Client: The target is an IraD/Gp25-like domain-containing protein from bacteria.

Target sequence: MLALFAPPPEPLTIPKSHKLYLVPTTFGDEFDPDFAPQPSSLAELPDIEPWLKRFVVSLLEIWIGQRAPQQLSRWCHRAIYQELIRKIGSINTLPKVRNIYRCQPIEGVEEVTVTLRFGDRIRSLVIRFEGVDKRWLCTELFLI

Starting nanobody: EVQLVESGGGLVQAGGSLRLSCVASGITIKDNVLAWYRQPPGNERDWVATIKDGNINYADSVKGRFTVSRDNAKNTLYLQMNSLEPEDTATYYCWDILRDIWGQGTLVTVSS

Computed backbone of the complex, before any changes:
Amino acid sequence: MLALFAPPPEPLTIPKSHKLYLVPTTFGDEFDPDFAPQPSSLAELPDIEPWLKRFVVSLLEIWIGQRAPQQLSRWCHRAIYQELIRKIGSINTLPKVRNIYRCQPIEGVEEVTVTLRFGDRIRSLVIRFEGVDKRWLCTELFLI
Amino acid sequence: EVQLVESGGGLVQAGGSLRLSCVASGITIKDNVLAWYRQPPGNERDWVATIKDGNINYADSVKGRFTVSRDNAKNTLYLQMNSLEPEDTATYYCWDILRDIWGQGTLVTVSS
Repeated sequence: MLALFAPPPEPLTIPKSHKLYLVPTTFGDEFDPDFAPQPSSLAELPDIEPWLKRFVVSLLEIWIGQRAPQQLSRWCHRAIYQELIRKIGSINTLPKVRNIYRCQPIEGVEEVTVTLRFGDRIRSLVIRFEGVDKRWLCTELFLI
Repeated sequence: EVQLVESGGGLVQAGGSLRLSCVASGITIKDNVLAWYRQPPGNERDWVATIKDGNINYADSVKGRFTVSRDNAKNTLYLQMNSLEPEDTATYYCWDILRDIWGQGTLVTVSS
């Protein structure tokens, strides 16, 4: 458990942006790109490393039932957010973070694998972040 | 309107026991995610336990001493506190996680 954040982590500072929408796959508008979510350049996005650490701690606290899932609602695709709600209470201890592996398959996309120690078992948390509307949005999330 | 009302706090000697109650209205406790938190004097709120679908997770500091239960007919969540220590002194709150609604709290004082 990272004890650096006793209160829930504050959301990253949100740049002024047009609130067309936050849901890239369910509500995308293929006919008018001005109303679709806009990919952000790396210069417009927060540094991924501190963002990722805050996201993972918050996620694990949600899964044990310590943190309200609404604190991540703006940074999760709608389907991911519903999965967070479904998984409240699904772990009974906070795991220790072992290693973080990430790659950037294209600009503005981060694919992350976090290895977690649950007692004597190692599990992998697999996350995809997409830079959209000047923030990192979680679009895939699996614990395997 | 959703309301949570805690009761059962008071003064107790170290080693003693106390049972707190949280009566809910406007929601059905068995269908929701509820938690106990506490705020020691002059400190931030600390998580105590969370119940969802009958599954209960406890903070390490209270495992084995505190037990959460519920009575669905009375729409009431309980916190049974045993082997109380002075560091358990706090105002205890019931929390509806999904609606972010807190009760007003009940004070527990554990004397040495």

Consultant: Every structure and binding outcome here comes from prediction rather than measurement.

Client: Numbering straight along each chain, the first step gives the nanobody arginine in place of Lys52 and lysine in place of Asn55. What happens?

Consultant: Computed binding goes up, making this the parent, the design that further substitutions build on. In CDR2, Arg52 keeps lysine's hydrogen bonds to the target backbone at Ile85, Arg86 and Ile88. Lys55 keeps the bond to target Gly89 and adds Ser90 as the pose shifts. Long, positive donors probably suit the exposed carbonyls where this helix ends, though neither substitution is tested alone.

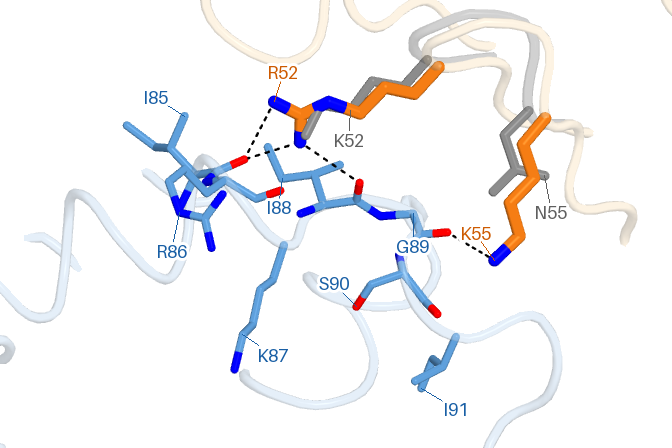
Arginine in place of Lys52 and lysine in place of Asn55 (old side chains gray, new orange), beside target Ile85 through Ile91 (blue). The close-ups each come from a single predicted structure, whose polar contacts are dashed; only those that persist from model to model count as bonds in the text.

Client: What about glycine in place of Asp53?

Consultant: Computed binding goes down sharply, and no reliable pose emerges. This CDR2 aspartate has no steady target contact, so contacts don't explain it. Glycine may loosen the loop that presents Arg52.

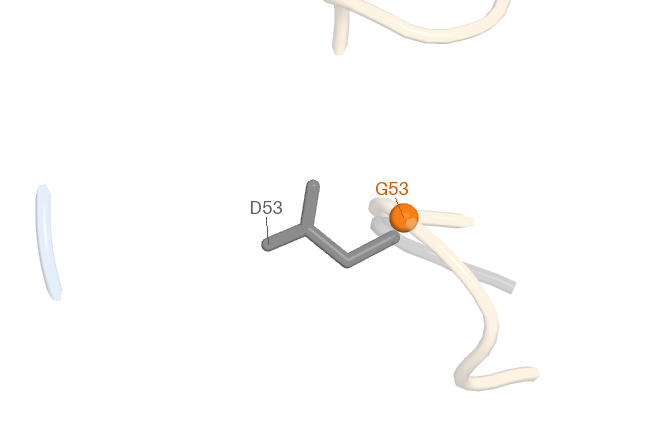
Glycine in place of Asp53, with no target residue close enough to draw.

Client: And aspartate in place of Asn57, with tyrosine in place of Ile97?

Consultant: That sends computed binding far down, leaving the placement uncertain. The parent's Asn57 bonds to the target backbone at Ile64, Gly89 and Ile91, while Ile97 in CDR3 rests against target Ile88. Aspartate lacks asparagine's hydrogen-bond donor and tyrosine adds bulk; either could be responsible.

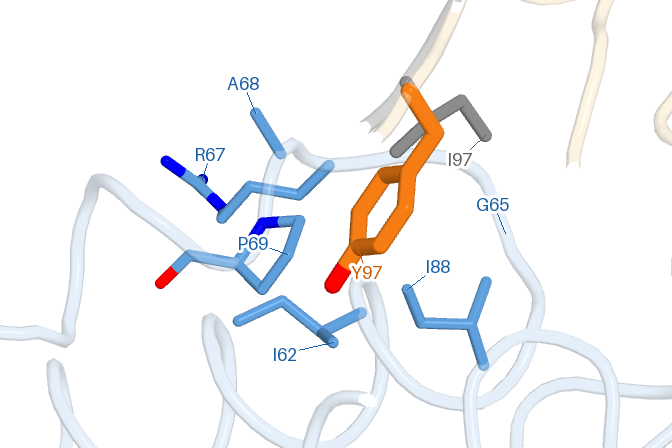
Tyrosine in place of Ile97, overlaid on the parent's pose near target Gly65, Arg67, Pro69 and Ile88.

Client: How does valine in place of Leu98 fare?

Consultant: Computed binding goes down. This CDR3 residue still meets target Ile85 and bonds through its own backbone to target Gln70, but the pose moves, perhaps to accommodate the shorter side chain. The nanobody's Arg52 gains packing yet loses its bond to target Ile85, and Lys55 loses its bond to target Gly89.

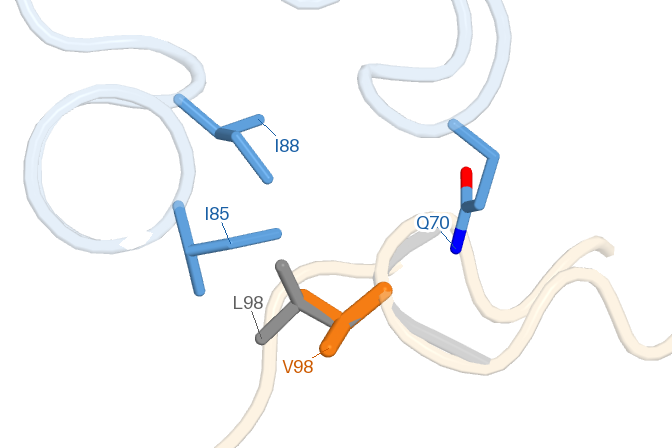
Valine in place of Leu98, with target Gln70, Ile85 and Ile88.

Client: Suppose we put alanine in place of Ile97 and phenylalanine in place of Leu98?

Consultant: Computed binding goes down steeply, with no trustworthy arrangement of the complex. The original pair lies against target Ile88 and Ile85. Shrinking one while enlarging the other may spoil that hydrophobic fit.

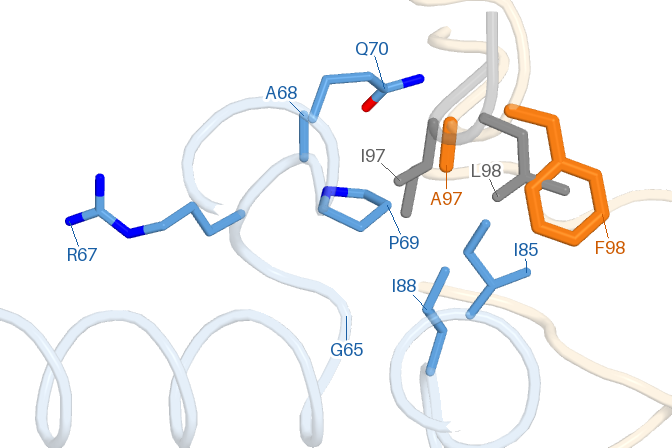
Alanine in place of Ile97 and phenylalanine in place of Leu98, overlaid near target Pro69, Gln70, Ile85 and Ile88.

Client: What does alanine in place of Asn32 do?

Consultant: It takes computed binding down. The pose shifts, but neither residue at this CDR1 position steadily touches the target, so the contacts offer no explanation.

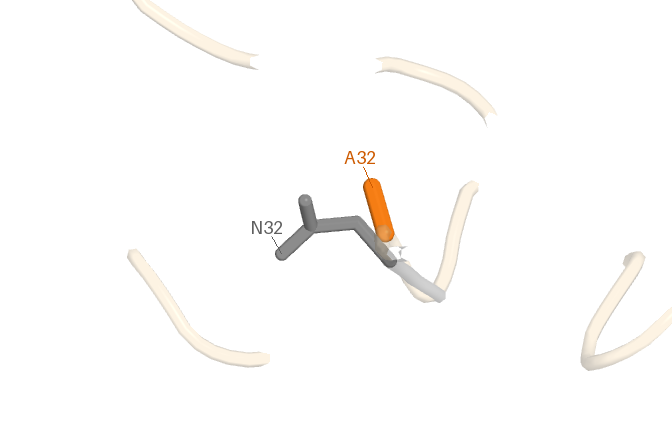
Alanine in place of Asn32, with no target residue in drawing range.

Client: Next is isoleucine in place of Arg52, with tyrosine in place of Asn57.

Consultant: Computed binding goes a long way down, and the nanobody finds no dependable position. Both original side chains bond to the target backbone. Isoleucine's cannot, and tyrosine carries its donor much farther out, so the polar network probably suffers.

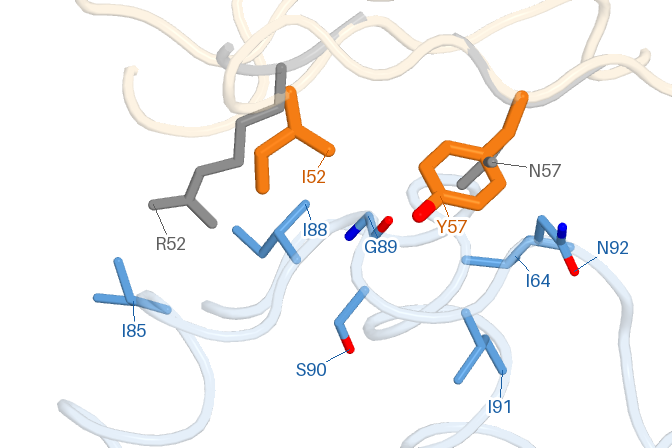
Isoleucine in place of Arg52 and tyrosine in place of Asn57, overlaid near target Ile64, Ile85, Ile88 and Ile91.

Client: How about aspartate in place of Gly54 and alanine in place of Ile56?

Consultant: Computed binding goes up, and both enter the parent. Neither CDR2 position has a steady target contact before or after. The pose shifts, so an effect on loop shape is possible, but the contacts don't establish a cause.

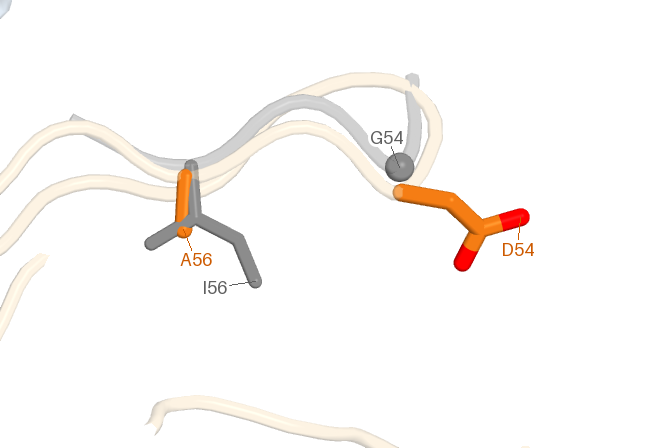
Aspartate in place of Gly54 and alanine in place of Ile56, with no target residue near enough to show.

Client: And serine in place of Arg52, with leucine in place of Ile97?

Consultant: Down goes computed binding, by a wide margin and without a convincing pose. In this parent, Arg52 holds the target's helix end and Ile97 sits against target Gly65. Serine is probably too short to replace arginine's bonds, though leucine's different branching may also matter.

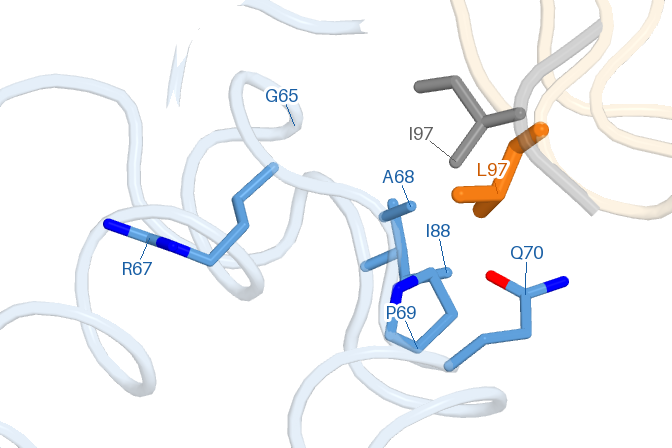
Leucine in place of Ile97, overlaid near target Gly65, Arg67, Ala68 and Ile88.

Client: What comes of tyrosine in place of Asp100?

Consultant: Computed binding holds about level, so the parent stays. This CDR3 aspartate has no steady contact, whereas tyrosine bonds to the backbone of target Pro11 and leans on Ala68. The pose shifts, with other packing both gained and lost. Extra contacts need not mean a better design.

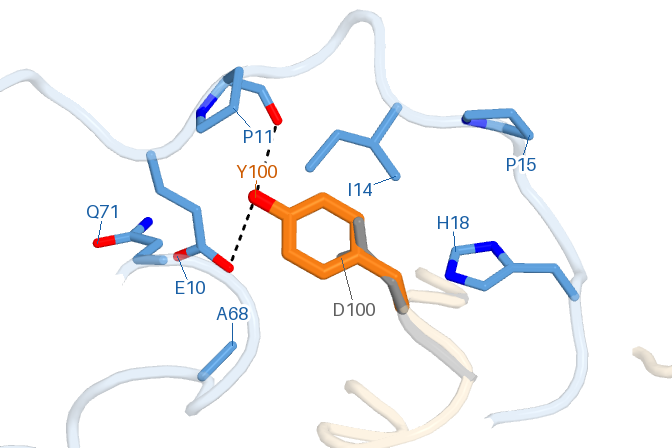
Tyrosine in place of Asp100, with target Glu10, Pro11, Ile14 and Ala68.

Client: Then tyrosine in place of Arg52 and glutamine in place of Leu98?

Consultant: Computed binding goes down heavily, and the docking becomes uncertain. The pair removes both the positive donor at the target's helix end and the hydrophobic partner of target Ile85. Either loss could account for it.

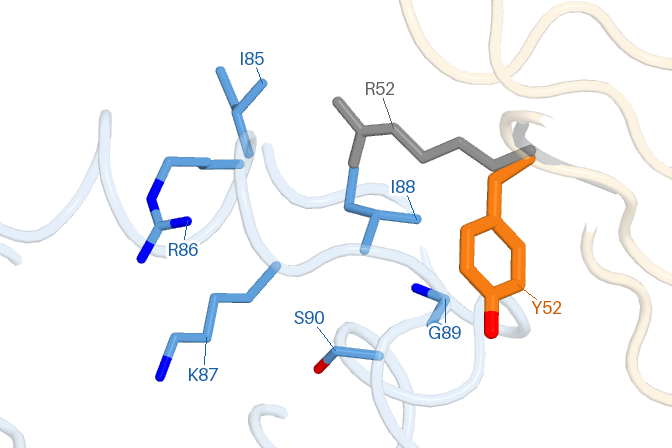
Tyrosine in place of Arg52, overlaid near target Ile85 through Ser90.

Client: What about alanine in place of Thr50, with valine in place of Ile97?

Consultant: This step drives computed binding far down, with no reliable pose to inspect. Both original residues touch target Gly65, and Thr50 in CDR2 also bonds to its backbone. Alanine has no hydroxyl to offer, and valine has less reach than isoleucine.

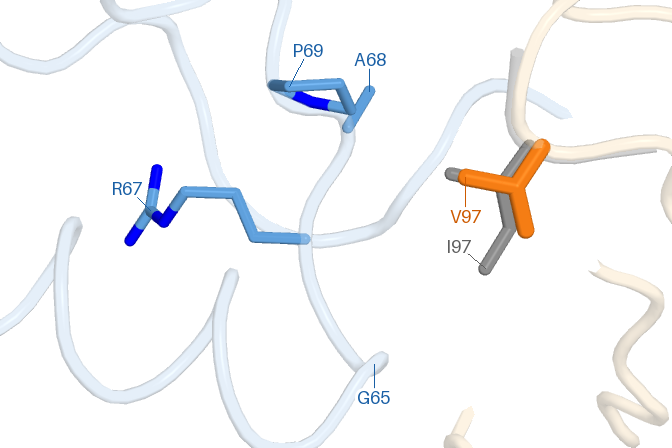
Valine in place of Ile97, overlaid near target Gly65, Arg67, Ala68 and Pro69.

Client: And valine in place of Ile29, again with valine in place of Ile97?

Consultant: Computed binding goes up, giving a new parent. Position 29 in CDR1 makes no steady contact either way. Val97 only grazes target Gly65 and its surroundings, while the nanobody's Trp95 gains contact with target Gln66. The credit can't be divided, but Val97 is evidently tolerable, which points to losing Thr50 as the previous step's likely problem.

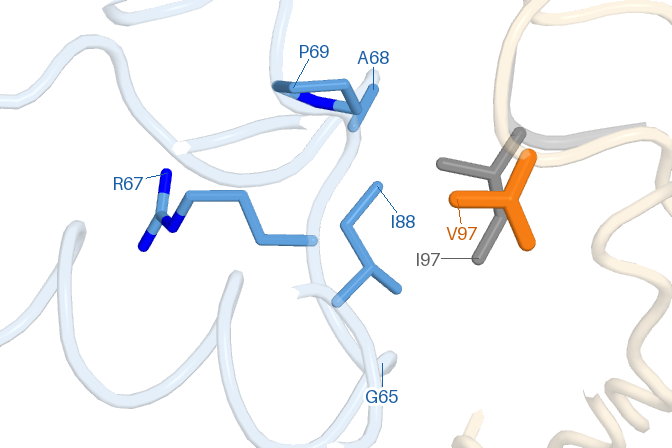
Valine in place of Ile97, with target Gly65, Arg67, Ala68, Pro69 and Ile88.

Client: How does alanine in place of Leu98 turn out?

Consultant: Computed binding goes down sharply. The backbone bond to target Gln70 survives, but contact with target Ile85 disappears, presumably beyond a methyl group's reach. The nanobody's Arg52 and Asn57 also lose their bonds to target Ile85 and Ile64, despite gaining other contacts.

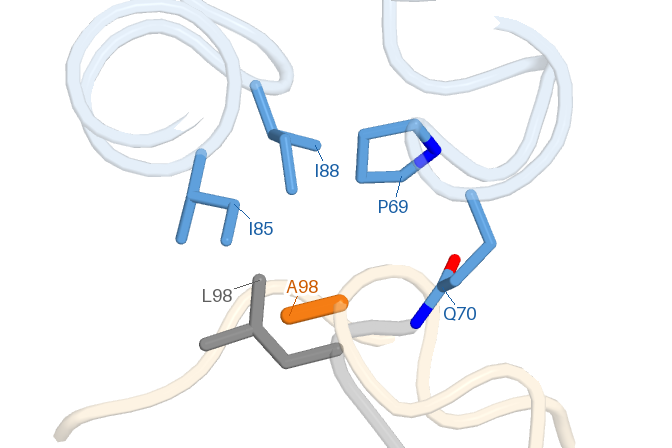
Alanine in place of Leu98, with target Pro69, Gln70, Ile85 and Ile88.

Client: And isoleucine in place of Leu98?

Consultant: Here computed binding goes up, and the substitution is kept. Ile98 retains leucine's contacts with target Gln70 and Ile85 and adds Ile88, while the nanobody's Asp100 settles against target Ala68. With size unchanged, the different branching seems to fit this hydrophobic patch better.

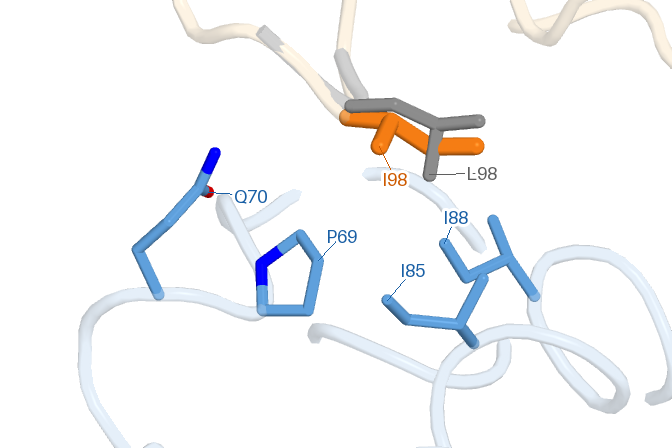
Isoleucine in place of Leu98, with target Pro69, Gln70, Ile85 and Ile88.

Client: What follows from methionine in place of Arg99 and asparagine in place of Asp100?

Consultant: Computed binding goes down. Position 99 only brushes target Gln70 either way, Asn100 loosens the contact with target Ala68, and Ile98 comes off target Ile88. Removing both charges may alter how CDR3 sits.

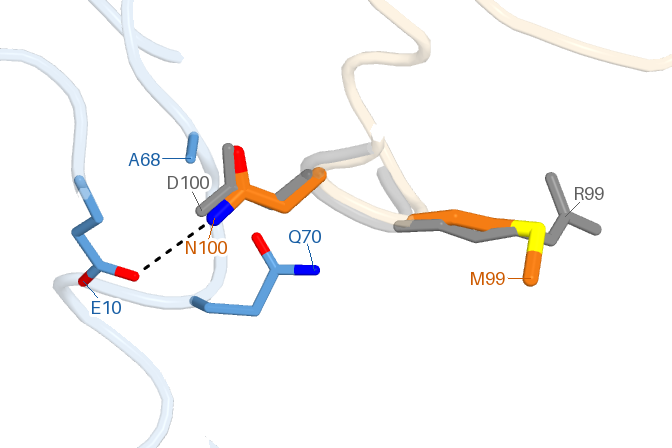
Methionine in place of Arg99 and asparagine in place of Asp100, with target Glu10, Ala68 and Gln70.

Client: Consider phenylalanine in place of Val33 and methionine in place of Arg52.

Consultant: Computed binding goes far down, and no credible pose remains. The parent's Val33 in CDR1 nestles against target Ile88, where a ring may be too large. Methionine is long but cannot donate arginine's hydrogen bonds.

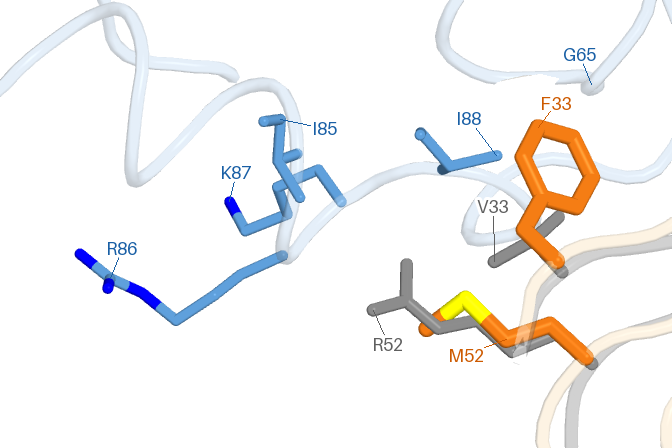
Phenylalanine in place of Val33 and methionine in place of Arg52, overlaid near target Gly65 and Ile85 through Ile88.

Client: What about leucine in place of Ile98, with valine in place of Asp100?

Consultant: The pair brings computed binding down. Leu98 keeps isoleucine's contacts and adds target Pro69, while Val100 trades target Ala68 for Gln70. However, the nanobody's Val33, Arg52 and Trp95 each lose some packing, which may outweigh the gains.

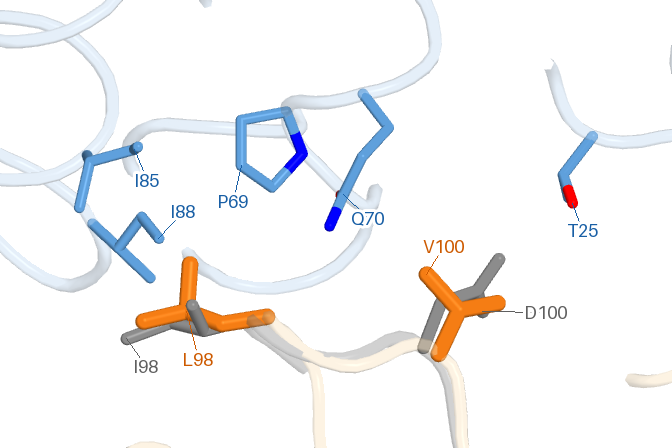
Leucine in place of Ile98 and valine in place of Asp100, with target Pro69, Gln70, Ile85 and Ile88.

Client: Which design comes out best overall?

Consultant: The parent that gains Ile98, whose computed binding is far above the start's, with a confidently predicted interface. It also carries Val29, Arg52, Asp54, Lys55, Ala56 and Val97.

Its sequence: EVQLVESGGGLVQAGGSLRLSCVASGITVKDNVLAWYRQPPGNERDWVATIRDDKANYADSVKGRFTVSRDNAKNTLYLQMNSLEPEDTATYYCWDVIRDIWGQGTLVTVSS

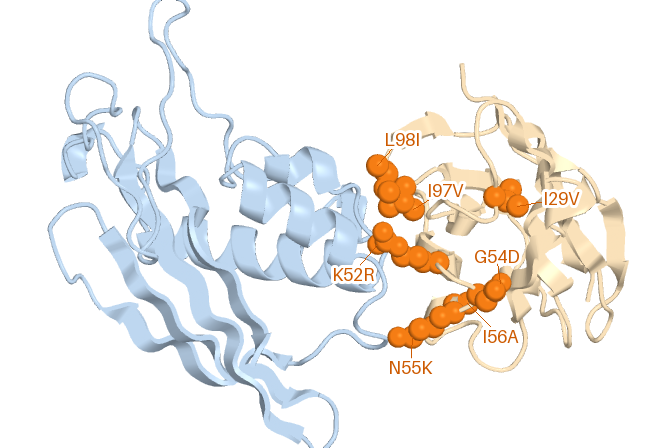
The whole final complex, with the target pale blue, the nanobody pale orange and side chains that differ from the start as orange spheres.

Client: So what does this target want from a binder?

Consultant: The predictions favor hydrogen-bond donors facing its exposed backbone: binder Arg52 at target Ile85, Arg86 and Ile88, Lys55 at target Gly89, Asn57 at target Ile64 and Ile91, and Thr50 at target Gly65. The binder's aromatic Tyr37, Trp47 and Trp95 cover target Ile64 and Gln66 through Ala68, though alternatives there are untested. For the target's Ile85 and Ile88 patch, the predictions favor isoleucine at binder position 98, with compact valines at 33 and 97.

They disfavor shortening position 98, glycine at 53 and alanine at 32, although those last two positions make no steady contact. Designs that give up Thr50, Arg52 or Asn57 also fare poorly, always alongside a second substitution, so keeping those donors is the cautious reading.